Reading the interface between a minibinder and an RNA pyrophosphohydrolase

The target is an RNA pyrophosphohydrolase from Alphaproteobacteria, possibly a single domain of the full protein. The site spans helices, strands and loops, and it mixes hydrophobic side chains with charged and polar ones.

Target sequence: MIKLYRPCVGAVIINQNNQIFLGERCGIKNSWQMPQGGIDLNESPQDAILREIEEEIGTNKIDVIKESANWHSYILPETILENVRQYWGNGVIGQRQKWFLCKFTGRDQDINLQTSHQEFFAYMWADKKTVMHYCINFKQEVYENILSEFGF

The binder is a helical minibinder of 93 residues.

Starting binder sequence: GEKVSEEAARFQKILQSTDEKEFIRLFLKVLKKAKTKEDIIIVVDAFSDIAGPDISKFIRILMMNKGDLKPSIKALEKSGLKTAAEVLKELLQ

Predicted complex (target, then binder):
Amino acid sequence: MIKLYRPCVGAVIINQNNQIFLGERCGIKNSWQMPQGGIDLNESPQDAILREIEEEIGTNKIDVIKESANWHSYILPETILENVRQYWGNGVIGQRQKWFLCKFTGRDQDINLQTSHQEFFAYMWADKKTVMHYCINFKQEVYENILSEFGF
Amino acid sequence: GEKVSEEAARFQKILQSTDEKEFIRLFLKVLKKAKTKEDIIIVVDAFSDIAGPDISKFIRILMMNKGDLKPSIKALEKSGLKTAAEVLKELLQ
């Protein structure tokens, strides 16, 4: 059985009050997440996260503070995997994510969610408790591990 | 690095072998089984995480129209997503 992980990046973006950026995904009320996206061919993880942040929240006023020590992985829920295996073979599908602690160096007015790659239609600055409250079950272990690694 | 690029290329090749209409029909079938808001979020997140950009955009348009077929079809055609629009039109028949 071949295990397939999409190589991805994610960002813990903090403001001056050490609050964490959460975006509400377009089309699904109360589906909140930290910014994330795939790494393109021949793209470094750091270049990927800076591209994803500009695409998703419309700003390049970001300082990368820290890269996670390890890749963090999850697999899709088994009920989803059962349905997709007939298209992609006997593989396990998931993501393998490198995470970055990033400082937002702009003002809230520099955030523009109305980008050509719009992913979020709303955002908030949240504490860890709120981040974990909104986190979907199959991503909770990764979020807990990465937030703990970055000092939250 | 070079290992990350190989992983990205392998993932992209597998996505390219997927029949777009059949993947859309699978998403809709699994979504129809979702009974709660949490289950809907799980299905949408999981399929968006593995889908390419066109299918991810289709999912967003469908959810923004609350699953209503006619406004979703109009938005898909305006966006150039003809394959997804064709699948939804089949459901009106």

At the outset, the binder's first helix lies against target residues L4, R6, P7 and R96, and its second meets the target helix bearing N83, V84, Y87 and W88. The third reaches from target L76 and I80 across to R25, F138 and K139, and the fourth touches the target loop from C26 to I28. Each step mutates the best design so far, which we call the template. All structures and binding effects here are computed rather than measured, so they may be mistaken.

Step 1 changes I to F at position 14 and I to W at position 50. In simulations of the complex, this variant is predicted to bind about as favorably as the template. Binder F14 keeps the isoleucine's contacts with target L4 and W88. Binder W50 gives up target L76 and W88, keeps I93, and reaches R6 and G94. The larger rings seem to trade contacts without adding anything useful, and the template stays.

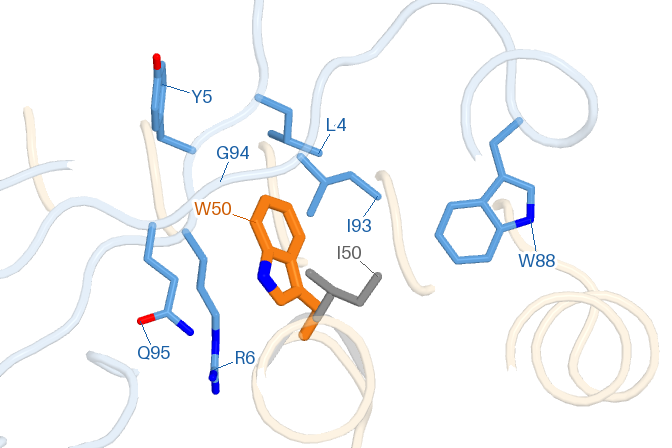
I to W at position 50 near target R6, W88, I93 and G94, with the old side chain in gray, the new one in orange and target residues in blue. Only one of the repeated predictions is pictured each time, with dashes for its possible hydrogen bonds; only those that persist from model to model count as bonds in the text.

Step 2 changes E to L at position 7 and L to K at position 26. The pair leaves a far weaker predicted binder and is dropped. In the template, binder E7 forms a salt bridge with target R96, and binder L26 rests against target N83, V84 and Y87. The variant cannot be placed reliably, so there are no new contacts to read. Losing a charge pair and putting a charge on a largely hydrophobic patch are both plausible causes.

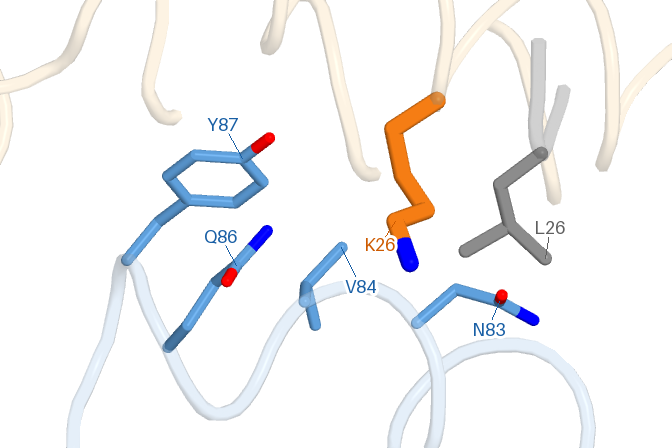
L to K at position 26, with target N83, V84 and Y87.

Step 3 changes E to A at position 7. Predicted affinity falls relative to the template, which is retained. Binder A7 still touches target P7, but it has neither the reach nor the charge to engage R96. Since this mutation comes alone, we can infer that the glutamate's interaction with that arginine matters.

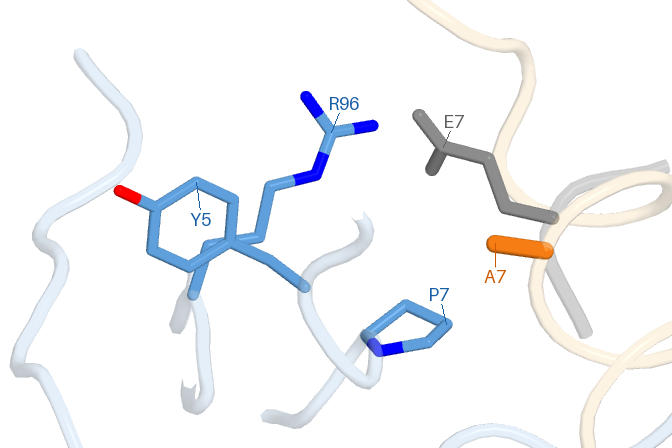
E to A at position 7, with target P7 and R96.

Step 4 changes R to Q at position 10 and F to K at position 11. Together they are expected to make a looser binder, and neither is kept. Binder Q10 exchanges the arginine's contact with target L4 for a hydrogen bond to the W88 backbone. Binder F11 lies against target L4 and R6, whereas K11 only grazes G38 and I39. Replacing a well-seated ring with a positive charge near an arginine may be the cost, though the two mutations are not separated.

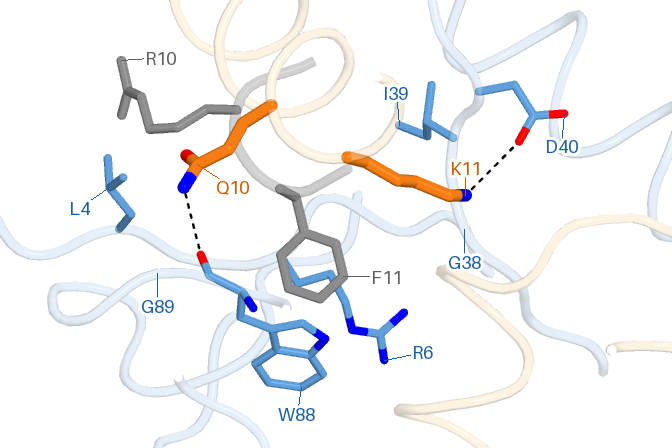
F to K at position 11 and R to Q at position 10, with target L4, R6, G38, I39 and W88.

Step 5 changes E to L at position 22 and D to Y at position 49. The modelled variant binds about as well as the template, which stays. Binder L22 leans on target Y87, as the glutamate does. Binder Y49 loses the aspartate's hydrogen bond to target Y74 and salt bridge to K139, but keeps the backbone hydrogen bond to R6 and settles against Q95. Binder E38 also gains a hydrogen bond to target N137, so gains may offset losses.

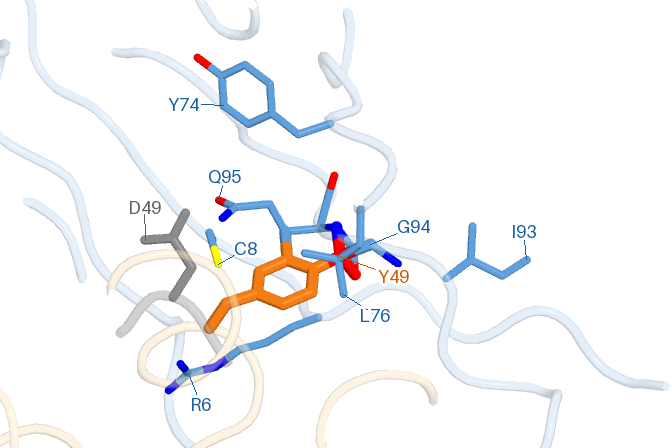
D to Y at position 49, with target R6, Y74 and Q95.

Step 6 changes A to V at position 9 and L to I at position 15. They leave an about equally good binder in the prediction and are not adopted. Binder residue 9 only brushes target L41 in either form, and residue 15 makes no lasting contact. Conservative changes at the margin of an interface have little to act on.

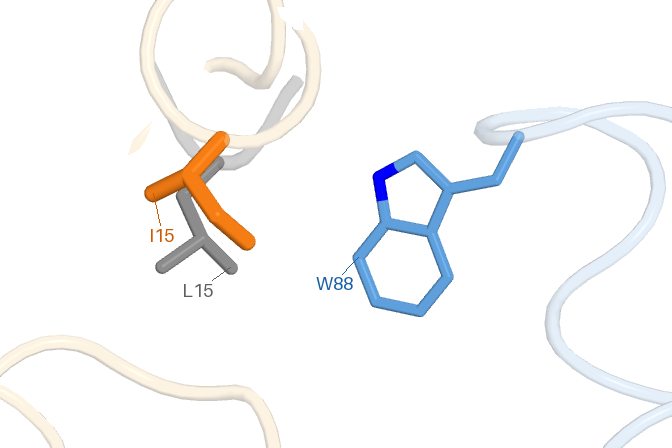
L to I at position 15, with target W88.

Step 7 changes I to V at position 14 and F to L at position 47. Computed affinity stays roughly level, and the template is unchanged. The shorter binder V14 keeps target L4 but loses W88, and binder L47 loosens the phenylalanine's contact with target I80 and V84. A new contact between binder I50 and target V92 may compensate.

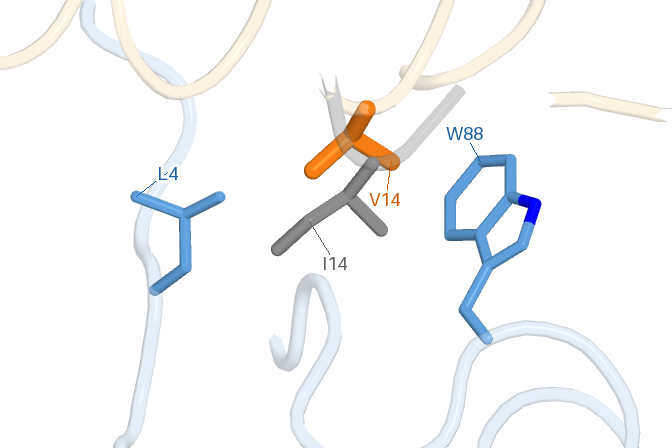
I to V at position 14, with target L4 and W88.

Step 8 changes E to P at position 22 and F to E at position 23. These mutations are predicted to make a far looser binder and are discarded. In the template, binder E22 and F23 sit against target Y87 and W88 respectively, while the variant has no trustworthy bound arrangement. Proline can disturb a helix, and glutamate is a poor substitute for a ring beside a tryptophan. Either could be responsible.

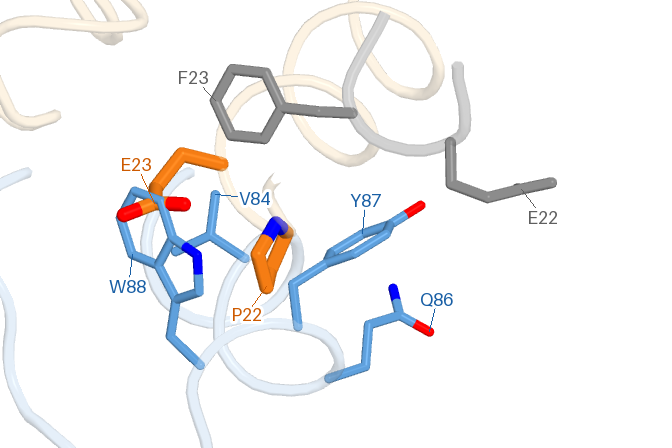
E to P at position 22 and F to E at position 23, laid onto the earlier design's pose near target Y87 and W88.

Step 9 changes S to D at position 5 and D to S at position 49. In simulation, the variant is predicted to bind about as favorably as the template, which again stays. Binder D5 turns a faint contact into a hydrogen bond with the backbone of target N42. Binder S49 loses target Y74 and K139 but keeps the backbone bond to R6, and binder E38 again finds target N137. As in step 5, the aspartate's salt bridge appears replaceable, at least alongside other changes.

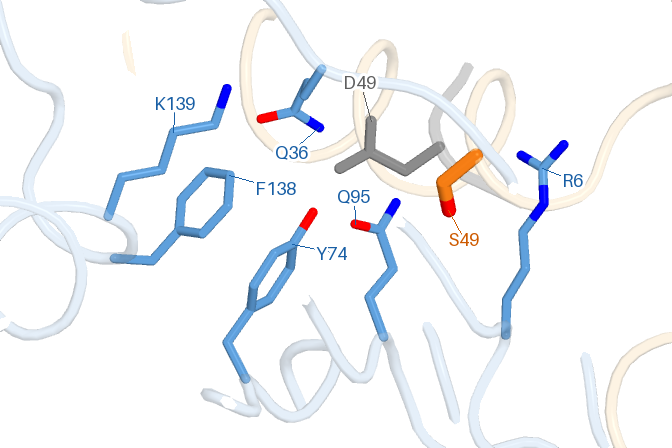
D to S at position 49, with target R6, Y74 and K139.

Step 10 changes I to L at position 14. This leaves a stronger predicted binder, which becomes the template. Binder L14 keeps target W88 and, in this model, lets go of L4. The gains lie nearby: binder F11 now reaches target V92, and binder I50 reaches V84 and V92. Leucine has the same volume as isoleucine but branches farther from the backbone, so its shape probably lets this hydrophobic cluster settle more closely.

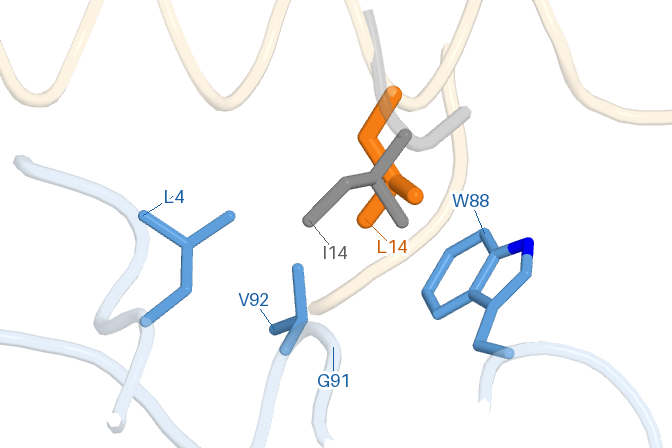
I to L at position 14, with target L4, W88 and V92.

Step 11 changes E to R at position 7. Predicted affinity falls sharply, and the glutamate stays. The salt bridge with target R96 gives way to two positive charges close together. Farther off, binder D49 loses a hydrogen bond to target Q36, and binder I50 loses V84 and V92. Repulsion probably unsettles the wider interface, which would explain why reversing this charge appears costlier than removing it.

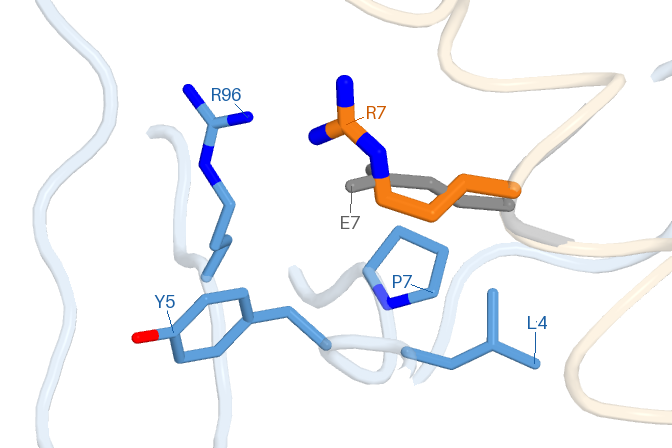
E to R at position 7, with target P7 and R96.

Step 12 changes F to A at position 23 and R to Y at position 60. The result is expected to be a much looser binder, and it is set aside. Binder A23 loses target W88 and only skims Y87. Binder R60 has a salt bridge to target E119 and a hydrogen bond to the Q118 backbone; Y60 touches C26 and bonds to Q118 but cannot pair charges. Both variants lacking F23 fare very poorly, which suggests the ring matters, although each carries a second mutation.

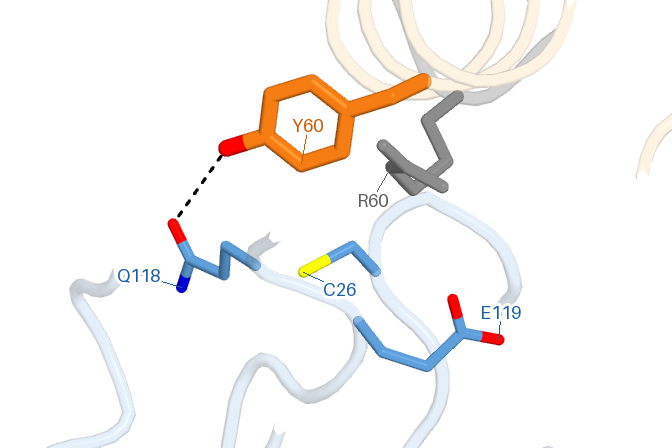
R to Y at position 60, with target C26, Q118 and E119.

Step 13 changes A to V at position 8 and F to Y at position 11. In simulations, the variant is predicted to bind more favorably than the template, and it takes the template's place. Binder A8 hardly reaches target P7, I39, D40 and L41, whereas V8 sits firmly against them. Binder Y11 keeps the ring's contacts with target R6 and V92 and adds a hydrogen bond to R6. Filling a small gap and adding a polar group to a seated ring could each help, so the credit goes to the pair.

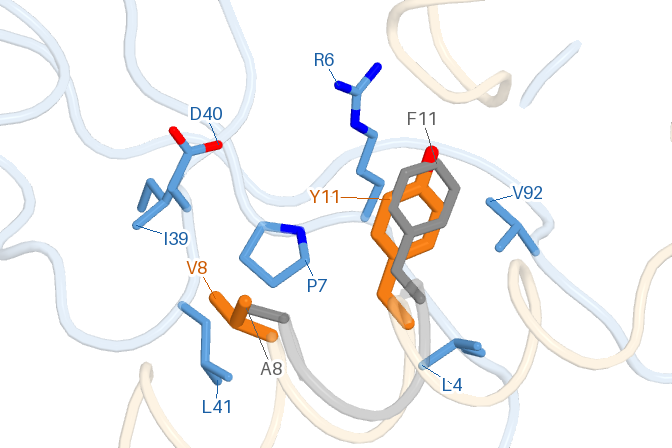
F to Y at position 11 and A to V at position 8, with target R6, P7, I39, D40, L41 and V92.

Step 14 changes I to A at position 41 and D to T at position 45. They leave a stronger binder by prediction, and both are carried forward. Binder A41 retains only a trace of the isoleucine's contact with target I28. Binder T45 replaces salt bridges to target R25 and K139 with a hydrogen bond to R25, and still lies against I136 and F138. The contacts alone do not explain the gain. One possibility is that threonine is easier than a charged aspartate to bury beside those hydrophobic residues.

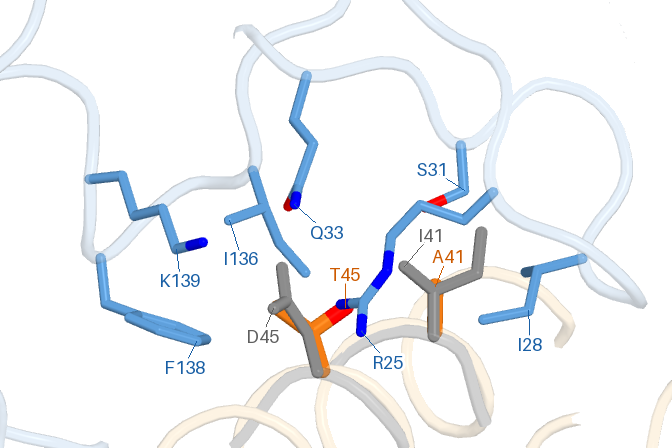
D to T at position 45 and I to A at position 41, with target R25, I28, I136, F138 and K139.

Step 15 changes V to I at position 8 and A to N at position 41. Predicted affinity stays about level, so the template holds. Binder I8 keeps target P7, I39 and L41 but loses D40, and binder V4 loses target I39. Binder N41 meets target I28 and forms a hydrogen bond to S31. Small gains and losses may cancel here.

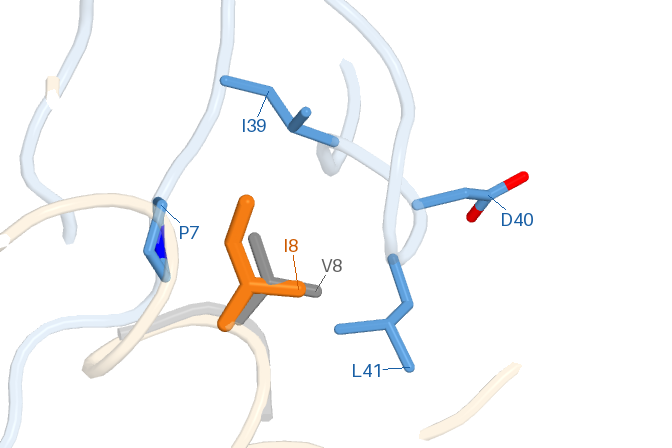
V to I at position 8, with target P7, I39, D40 and L41.

Step 16 changes V to F at position 8 and V to S at position 43. The pair is predicted to make a looser binder and is not kept. Binder F8 loses target P7, and binder S43 nearly lets go of target I80. Along the first helix, binder V4 loses target I39, Y11 loses its hydrogen bond to R6, and L14 loses L4, a contact present in the current template. The bulky ring may push this helix out of place, though the lost hydrophobic contact at position 43 could also contribute.

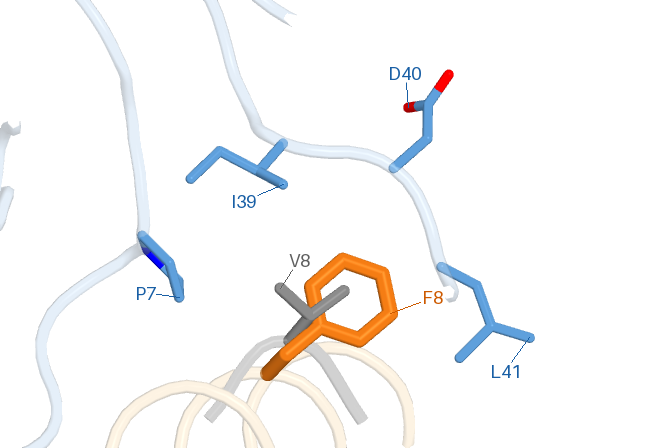
V to F at position 8, with target P7, I39, D40 and L41.

The best design is the template from step 14, carrying V8, Y11, L14, A41 and T45. It is predicted to bind far better than the starting design, and its interface is modelled with confidence.

Final binder sequence: GEKVSEEVARYQKLLQSTDEKEFIRLFLKVLKKAKTKEDIAIVVTAFSDIAGPDISKFIRILMMNKGDLKPSIKALEKSGLKTAAEVLKELLQ

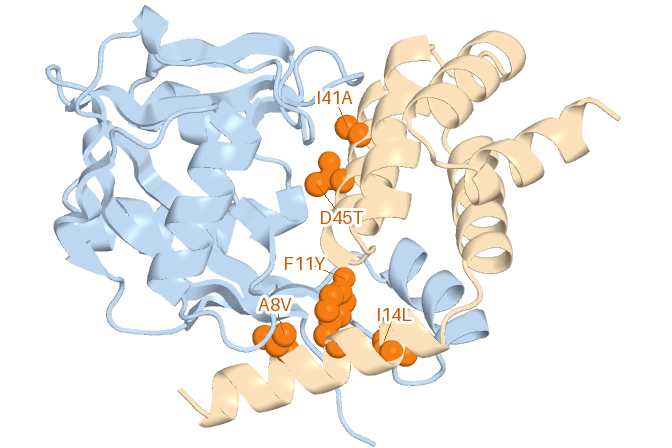
The final complex, with the target in pale blue, the binder in pale orange and side chains that differ from the start as orange spheres.

On the binder's first helix, the predictions favor a glutamate at position 7 facing target R96 and a leucine at position 14 against target W88 and V92. They also favor, as a pair, a modest branched side chain at position 8 beside target P7 and I39 and a tyrosine at position 11 bonding to target R6. On the third helix they favor threonine at position 45, between target R25 and F138, together with alanine at position 41, while positions 41 and 49 show some tolerance for alternatives.

Evidence from paired mutations also argues for keeping binder F23 against target W88, L26 against Y87, V43 against I80 and R60 opposite E119. Above all, the predictions argue against a positive charge at position 7. Less directly, they discourage charges in place of the hydrophobic contacts at positions 11, 23 and 26, proline at position 22, and a large ring at position 8.